# Side-chain swaps in a minibinder for a DegP-like protease

The target is a putative periplasmic serine endoprotease, DegP-like, from Oceanospirillaceae.

Target sequence: MTSGVVISQVNDGPGASAGLMVGDIITMLNGQRIETIEQFNQVVAGLPKGRSVPLRIVRRGNPMFIPLKL

Starting binder: MREEIKKLIEKAEKDREYVKERVGDNPDIQLLLKLVEFLLKVLKEEYNGEASQSKEDFIEFVKVQLEAIRKQAEKLKKKGIDLPLLVV

Predicted complex (target, then binder):
């Protein structure tokens, strides 16, 4: 079972630009494990703007990294 | 170790060009290209001493990314689109 934050909708913004899709599970951001939306938001708040960081997702059971740029 | 990264960079550069020439408007090929491009970017950062992540995180990134590339290429092959890549 994959633990993480499940994407239920993708609004315009960095997530959409990164190619996130409904059903993706966010498991790690910039080397930090993500288990809750609160953890995700806290990590995002500490990220530099304009630099792509690795966002680890599981899509249909397949882990991958995509770049997230704020 | 650096020689292995350099060889992987060379393969990823060729794969990026190969996929880029064939991507068109196909979303599954677009994802494949994105995965290869991100692999290449991170490999170059590590090779050039510009990486911001630990060696452990780098090793995990490469393992995950190569498997993701392999699986995406296999998904495309099952759909009749055969894109053999050097990195996998």
């Amino acid at each position: 079972m994959t633990s993480g934050v499940v994407i239920s909708q993708v609004n315009d913004g960095p997530g959409a630009s990164a190619g996130l899709m409904v059903g993706d599970i966010i498991t790690m951001l910039n080397g930090q494990r993500i288990e809750t939306i609160e953890q995700f938001n806290q990590v995002v708040a500490g990220l530099p703007k304009g630099r792509s960081v690795p966002l680890r997702i599981v899509r249909r059971g397949n882990p991958m990294f995509i770049p997230l740029k704020l | 170790m650096r020689e292995e990264i350099k060889k992987l960079i060379e393969k990823a550069e060729k794969d990026r060009e190969y996929v880029k020439e064939r991507v068109g408007d196909n979303p599954d090929i677009q994802l494949l290209l994105k995965l290869v491009e991100f692999l290449l970017k991170v490999l170059k950062e590590e090779y050039n001493g510009e990486a911001s992540q630990s060696k452990e995180d780098f090793i995990e990134f490469v393992k995950v990314q190569l498997e993701a590339i392999r699986k995406q290429a296999e998904k495309l092959k099952k759909k009749g689109i055969d894109l053999p890549l050097l990195v996998v």

All structures and outcomes here are computed predictions, and none has been measured.

## Design 1: L35->M and Q65->E

These swaps likely make the binder much looser than the starting design. L35 in helix 2 rests on target M64, while Q65 in helix 3 lies against target F65 and hydrogen-bonds to its backbone. The variant has no reliable pose. Glutamate cannot donate a hydrogen bond as glutamine does, which may contribute.

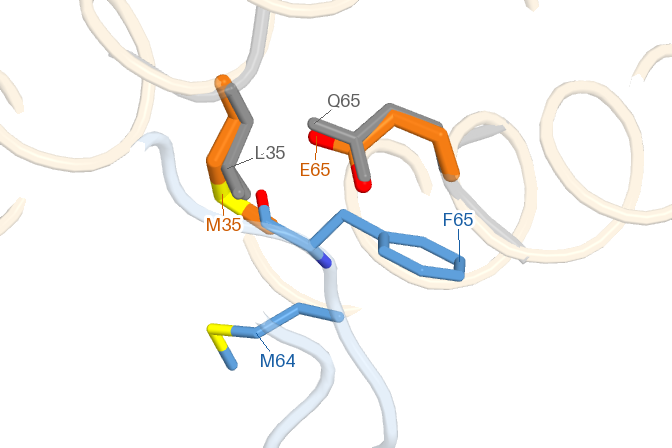
Q65->E and L35->M overlaid on the earlier pose near target M64 and F65, with old side chains gray, new ones orange and target residues blue. Each close-up shows one of several predicted models, with close polar atoms joined by dashes; the discussion ignores those that don't recur across predictions.

## Design 2: L31->A, D57->L and V64->E

Predicted binding after these swaps is far weaker. L31 in helix 2 contacts target M64, and D57 in helix 3 only grazes target G31. Binder V64, also in helix 3, covers target P63, M64 and F65. No dependable complex emerges, plausibly because alanine removes packing and glutamate brings charge onto a nonpolar strand.

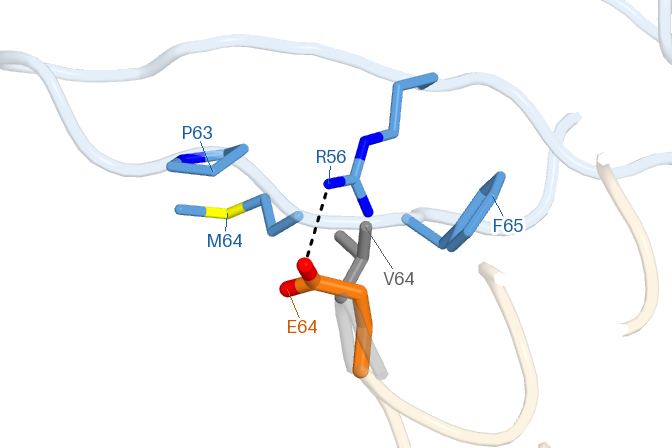
V64->E beside target R56, P63, M64 and F65.

## Design 3: L35->Y, F38->L and F61->Y

Against the target, this variant is predicted to perform far worse than the current lead, still the starting design. F38 in helix 2 lies across target P54, F65, I66 and P67, and F61 in helix 3 meets target F65. The binding mode becomes uncertain. The tyrosines add bulk and hydroxyl groups that these nonpolar contacts may not accommodate.

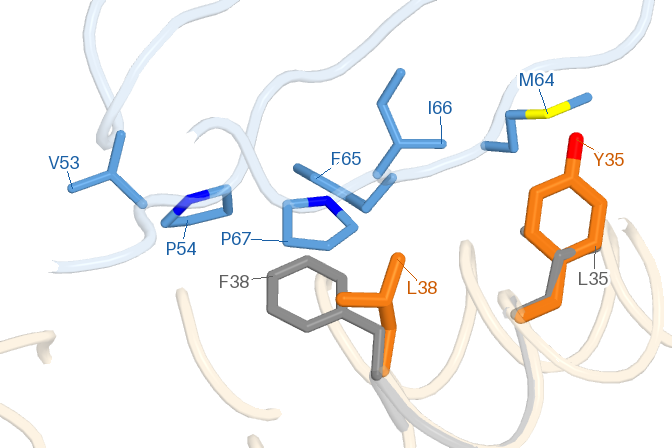
F38->L and L35->Y overlaid on the earlier pose near target P54 and M64 through P67.

## Design 4: F38->V, F61->M and K71->E

This combination likely gives a much looser binder, with no trustworthy placement. It removes both aromatic rings that meet target F65, along with the hydrogen bond from K71 in helix 3 to target N62. Valine may be too short to replace F38, though any of the swaps could be responsible.

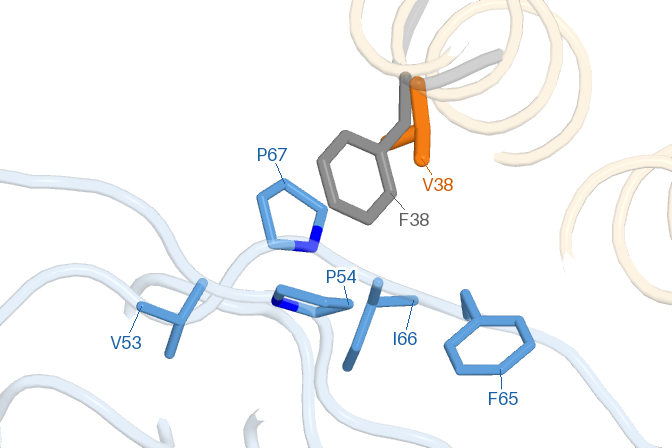
F38->V overlaid on the earlier pose near target P54, F65, I66 and P67.

## Design 5: F38->L and D57->V

Modelled binding is stronger after this pair, which becomes the current lead. L38 keeps the contacts with target P54, F65, I66 and P67, and V57 still only skims target G31. Elsewhere, binder K34 and K41 gain hydrogen bonds to the backbone of target S17 and S52, respectively, and binder K75 is no longer near the like-charged target R60.

The smaller leucine may let helix 2 settle more comfortably, although its effect cannot be separated from that of D57->V. Its presence here suggests that it was not, by itself, the trouble in design 3.

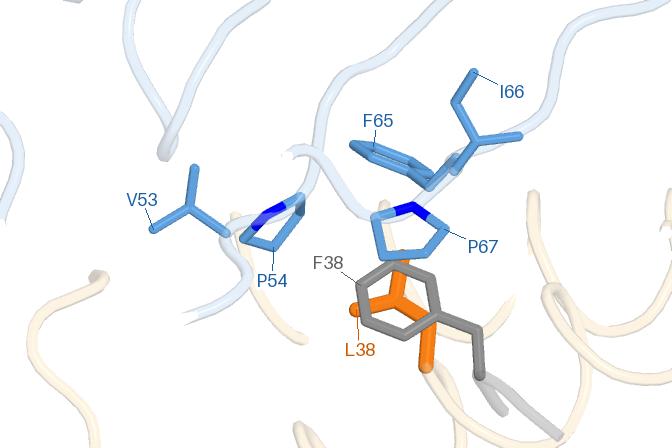
F38->L against target V53, P54, F65, I66 and P67.

## Design 6: L31->T and K71->T

The variant is expected to perform far worse than the current lead. L31 packs against target M64 and K71 hydrogen-bonds to target N62, but with threonines the pose is unresolved. Their short side chains may fail to reach either partner.

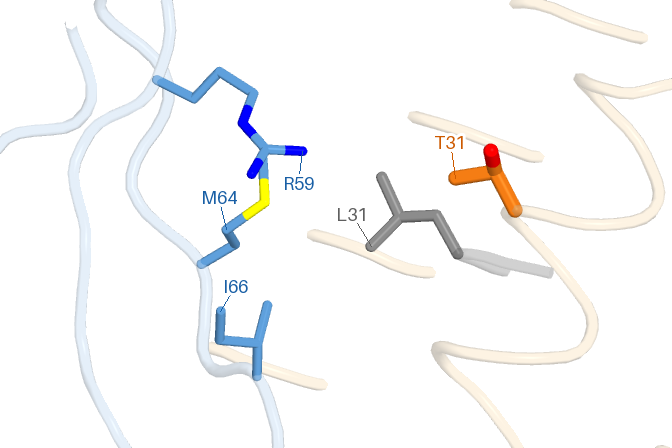
L31->T near target R59, M64 and I66.

## Design 7: L35->M, L38->H and Q65->S

These swaps likely loosen binding greatly, and no convincing complex forms. They alter the contact of L35 with target M64, put a polar ring on the nonpolar patch beneath L38, and shorten the side chain that bonds to the backbone of target F65. Each is a plausible cost.

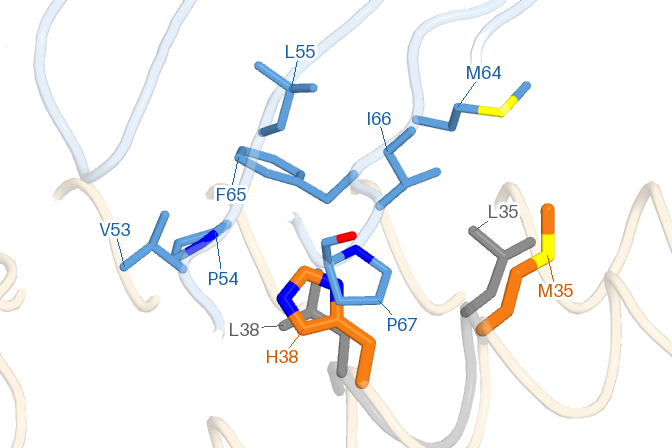
L38->H and L35->M near target P54 and M64 through P67.

## Design 8: L38->F and K41->L

Computed binding is far weaker. The restored phenylalanine covers the same target residues as leucine, but L41 in helix 2 cannot hydrogen-bond to target S52 and scarcely reaches it. Binder K34 loses its bond to target S17, and binder K75 again approaches target R60.

A new hydrogen bond from binder Q53 to target N30 and closer packing of V57 on target G31 do not compensate. The partial reversal of design 5 hints that leucine seats helix 2 better, although K41->L confounds the comparison.

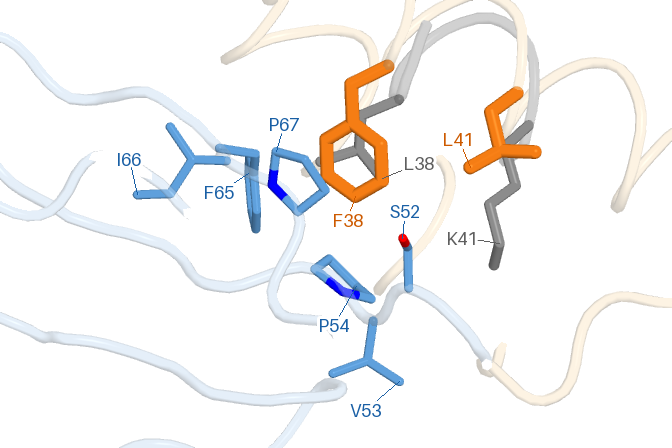
L38->F and K41->L beside target S52, P54 and F65 through P67.

## Design 9: K34->I and E60->R

This variant is predicted to fare far worse than the current lead and cannot be placed reliably. K34 in helix 2 bonds to the backbone of target S17 and A18 while lying against target P67. Isoleucine has no amine for those bonds. In helix 3, E60 sits at the edge of target R56, which would probably repel an arginine.

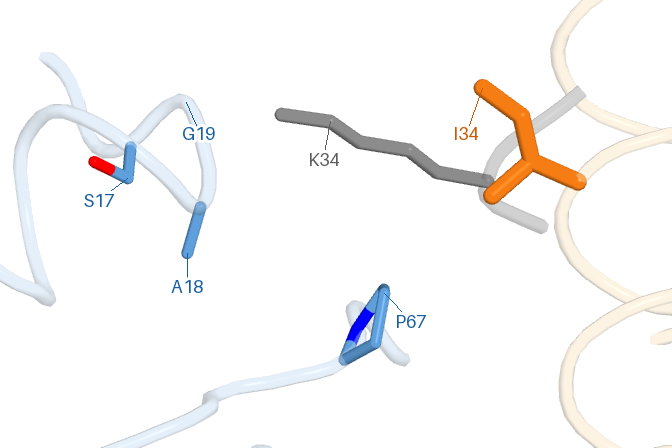
K34->I near target S17, A18, G19 and P67.

## Design 10: K44->N and F61->L

The pair likely makes a much looser binder, without a settled pose. K44 in helix 2 has no lasting target contact, so suspicion falls mainly on F61->L. Leucine remains hydrophobic but lacks the broad ring that F61 presents to target F65.

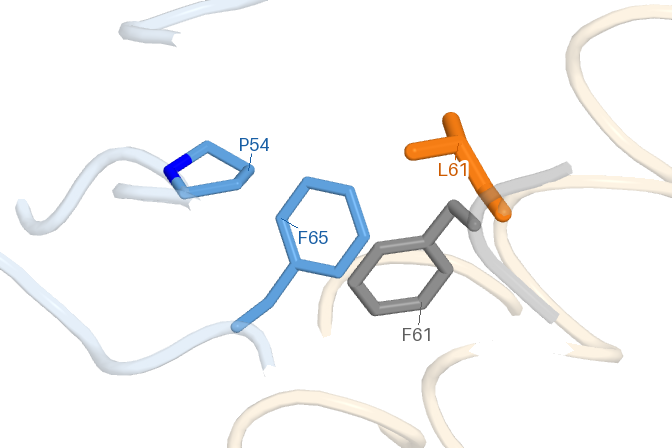
F61->L overlaid on the earlier pose near target P54 and F65.

## Design 11: K41->Q and V57->L

Predicted binding is far weaker. Q41 keeps the hydrogen bond to the backbone of target S52, though it loses lysine's packing there, and L57 brushes target G31 just as valine does. These small contact changes do not explain so large a drop.

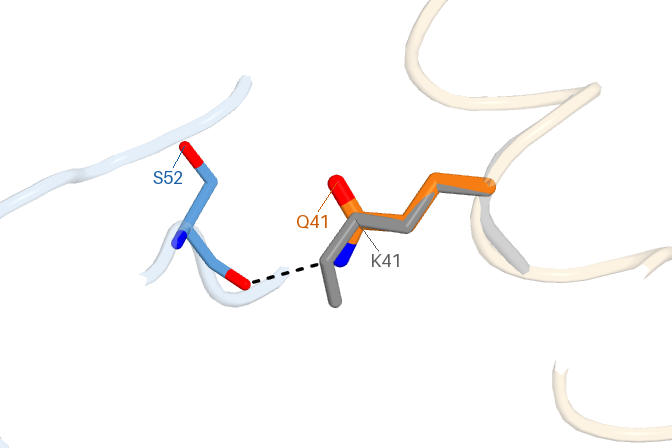
K41->Q beside target S52.

## Design 12: L35->I and Q53->M

In the model, this variant performs about on par with the current lead and is not carried forward. I35 gives up target M64 and only grazes target F65. In a binder loop, Q53 has slight contact with target N30 and G31, whereas M53 packs against target P54. The gain and loss may offset each other.

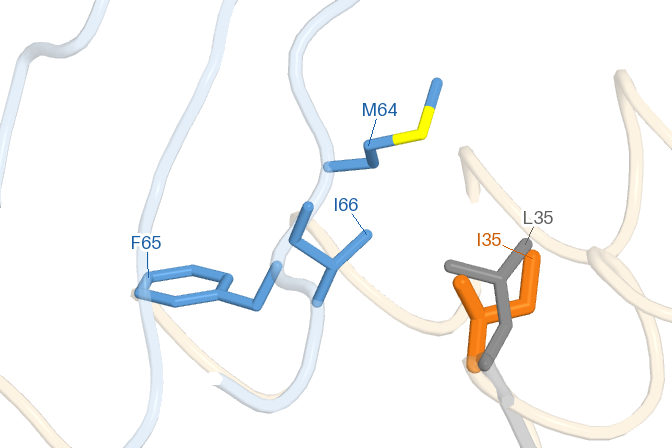
L35->I near target M64, F65 and I66.

## Design 13: E4->K, K41->E and Q53->L

These swaps likely make the binder tighter, and all are carried into the new lead. L53 lies against target P54, whose nonpolar ring suits leucine. Position 4 in helix 1 makes no steady target contact before or after. E41 loses the hydrogen bond to target S52, so that bond appears dispensable here.

The added packing is the most visible explanation, but the charge reversals may also matter.

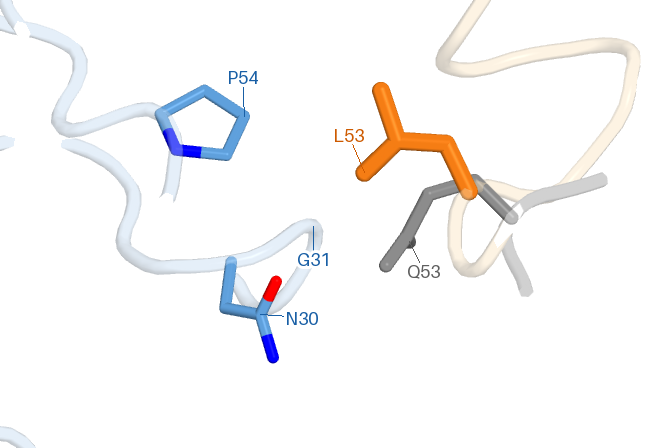
Q53->L near target N30, G31 and P54.

## Design 14: K34->L and L38->I

Modelled binding is far weaker, and the complex is poorly defined. Leucine cannot replace the hydrogen bond from K34 to target S17. Isoleucine branches nearer the backbone than L38 does and may fit less well over target P54 and F65 through P67.

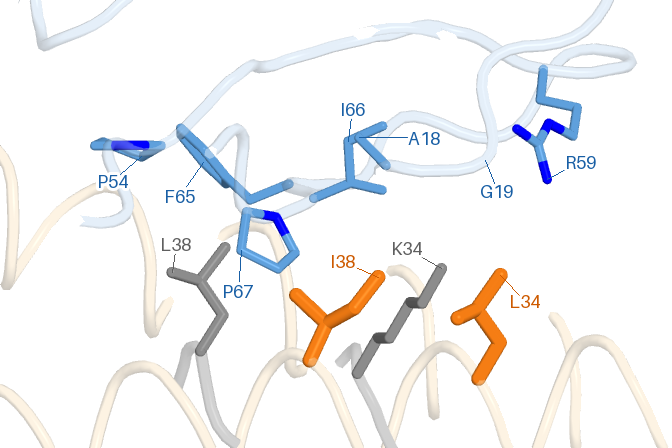
L38->I and K34->L near target A18, G19, P54 and F65 through P67.

## Design 15: L31->M, L38->M and E45->D

The variant is expected to perform about as well as the current lead, which stays. M31 shifts from target M64 to G19, and M38 keeps leucine's contacts while adding target V53. D45 in helix 2 just reaches target R51, where E45 has no steady contact.

Binder V42 and V57 gain packing on target P54 and M28, respectively, and binder S52 bonds to target N30. Flexible, nonpolar methionine seems tolerated, but the extra contacts bring no clear predicted benefit.

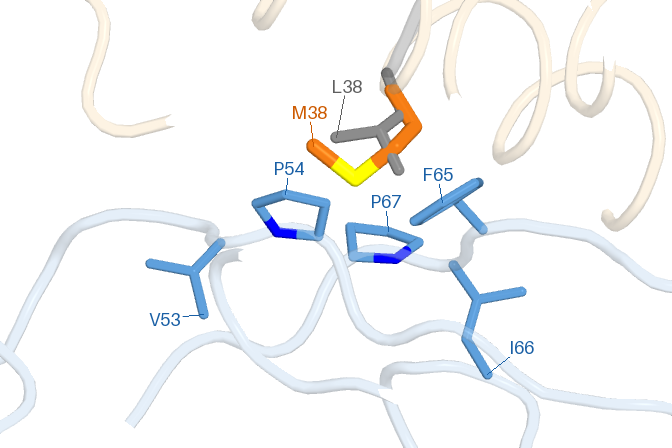
L38->M against target V53, P54, F65, I66 and P67.

## Design 16: L31->K, L38->A and E41->N

Together these likely make the binder much looser, leaving no credible pose. Lysine brings charge to the contact with target M64, and alanine probably leaves a gap over the patch that L38 covers. E41 is only marginally in touch with target S52, so its swap seems less likely to be the cause.

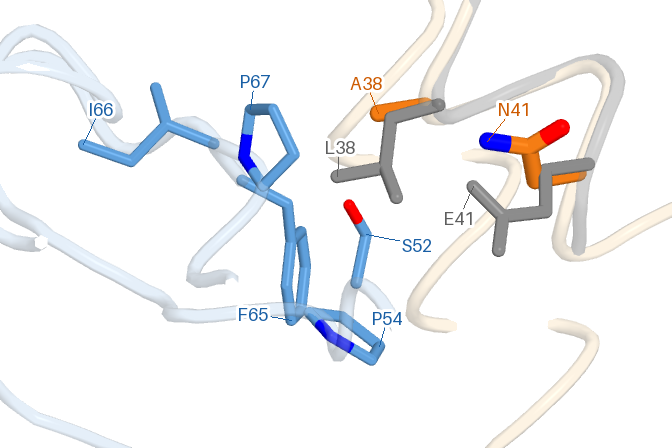
L38->A and E41->N overlaid on the earlier pose near target S52, P54 and F65 through P67.

## Design 17: K34->S and E50->W

Computed binding is far weaker. S34 loses the hydrogen bond to target S17 and retains only a glancing contact with target P67. Binder L31 also loses target M64, and binder E60 loses a salt bridge to target R33. Loop position 50 has no steady target contact with either side chain, which points toward lysine's length and amine as the important loss.

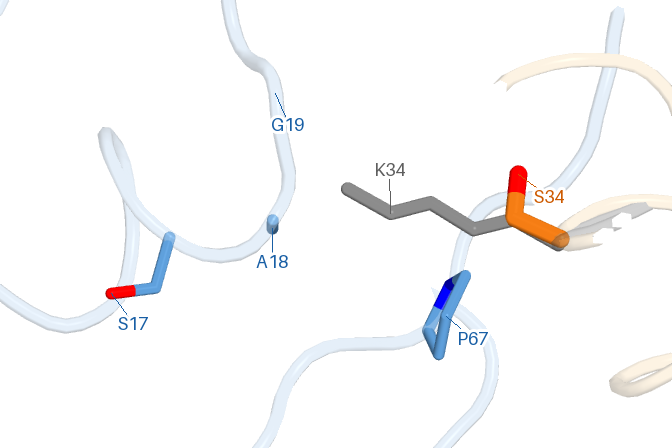
K34->S near target S17, A18, G19 and P67.

## Design 18: L53->Q and Q65->G

This variant is predicted to perform far worse than the current lead, and its placement is uncertain. It removes the leucine that meets target P54 and the side chain that grips target F65. Earlier leads hold a pose with Q53, so glycine is the stronger suspect, and it may also destabilize helix 3.

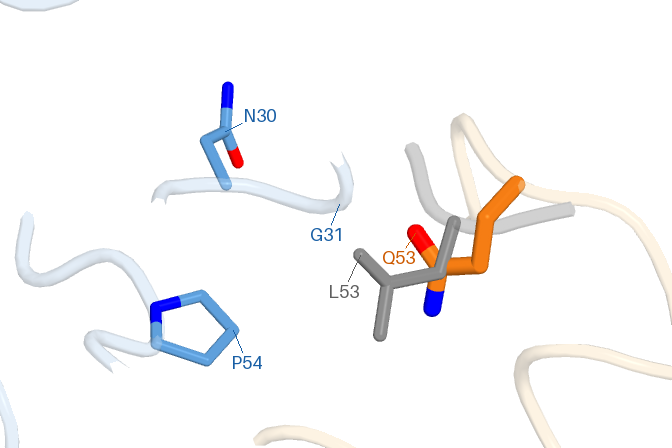
L53->Q overlaid on the earlier pose near target N30, G31 and P54.

## Design 19: K34->L, L38->K and E50->M

These swaps likely give a much looser binder, with no dependable binding mode. E50 has no regular target partner, but the other swaps remove the amine that bonds to target S17 and put one on the nonpolar patch around target I66. Both changes plausibly mismatch the surface.

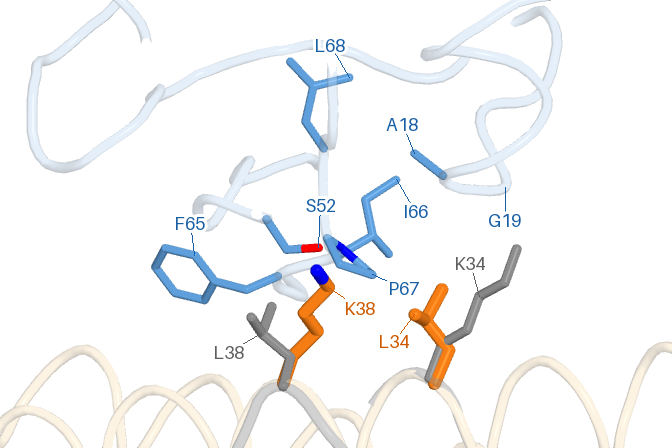
L38->K and K34->L overlaid on the earlier pose near target A18, G19 and F65 through P67.

## What the predictions favor

The best design overall is design 13, which carries E4->K, F38->L, K41->E, Q53->L and D57->V. It has a confidently modelled interface and is predicted to bind far better than the start.

Final binder: MREKIKKLIEKAEKDREYVKERVGDNPDIQLLLKLVELLLEVLKEEYNGEASLSKEVFIEFVKVQLEAIRKQAEKLKKKGIDLPLLVV

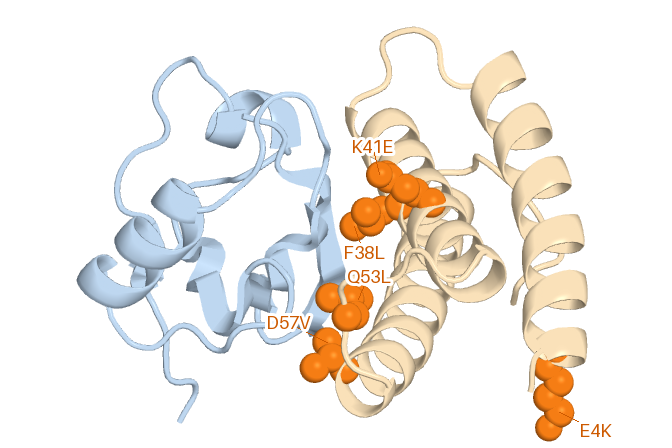
The final complex, with the target pale blue, the binder pale orange and side chains that differ from the start shown as orange spheres.

The predictions favor nonpolar cover for the target strand from P63 to P67 and for neighboring target P54. Binder L31, L35 and A68 meet target M64, F61 meets target F65, and V64 spans target P63 through F65. Binder position 38 appears to suit leucine or methionine, and leucine at 53 extends the cover on target P54.

Around this core, the favored polar side chains are long enough to reach specific partners. Binder K34 bonds to the backbone of target S17, Q65 to the backbone of target F65, and K71 to target N62. Binder E60 forms salt bridges with target R33 and R56.

The predictions disfavor charged or very small residues at binder positions 31 and 38, charge at 64, positive charge at 60, and replacement of K34, F61, Q65 or K71. Because every design combines swaps, these preferences for individual positions remain inferences.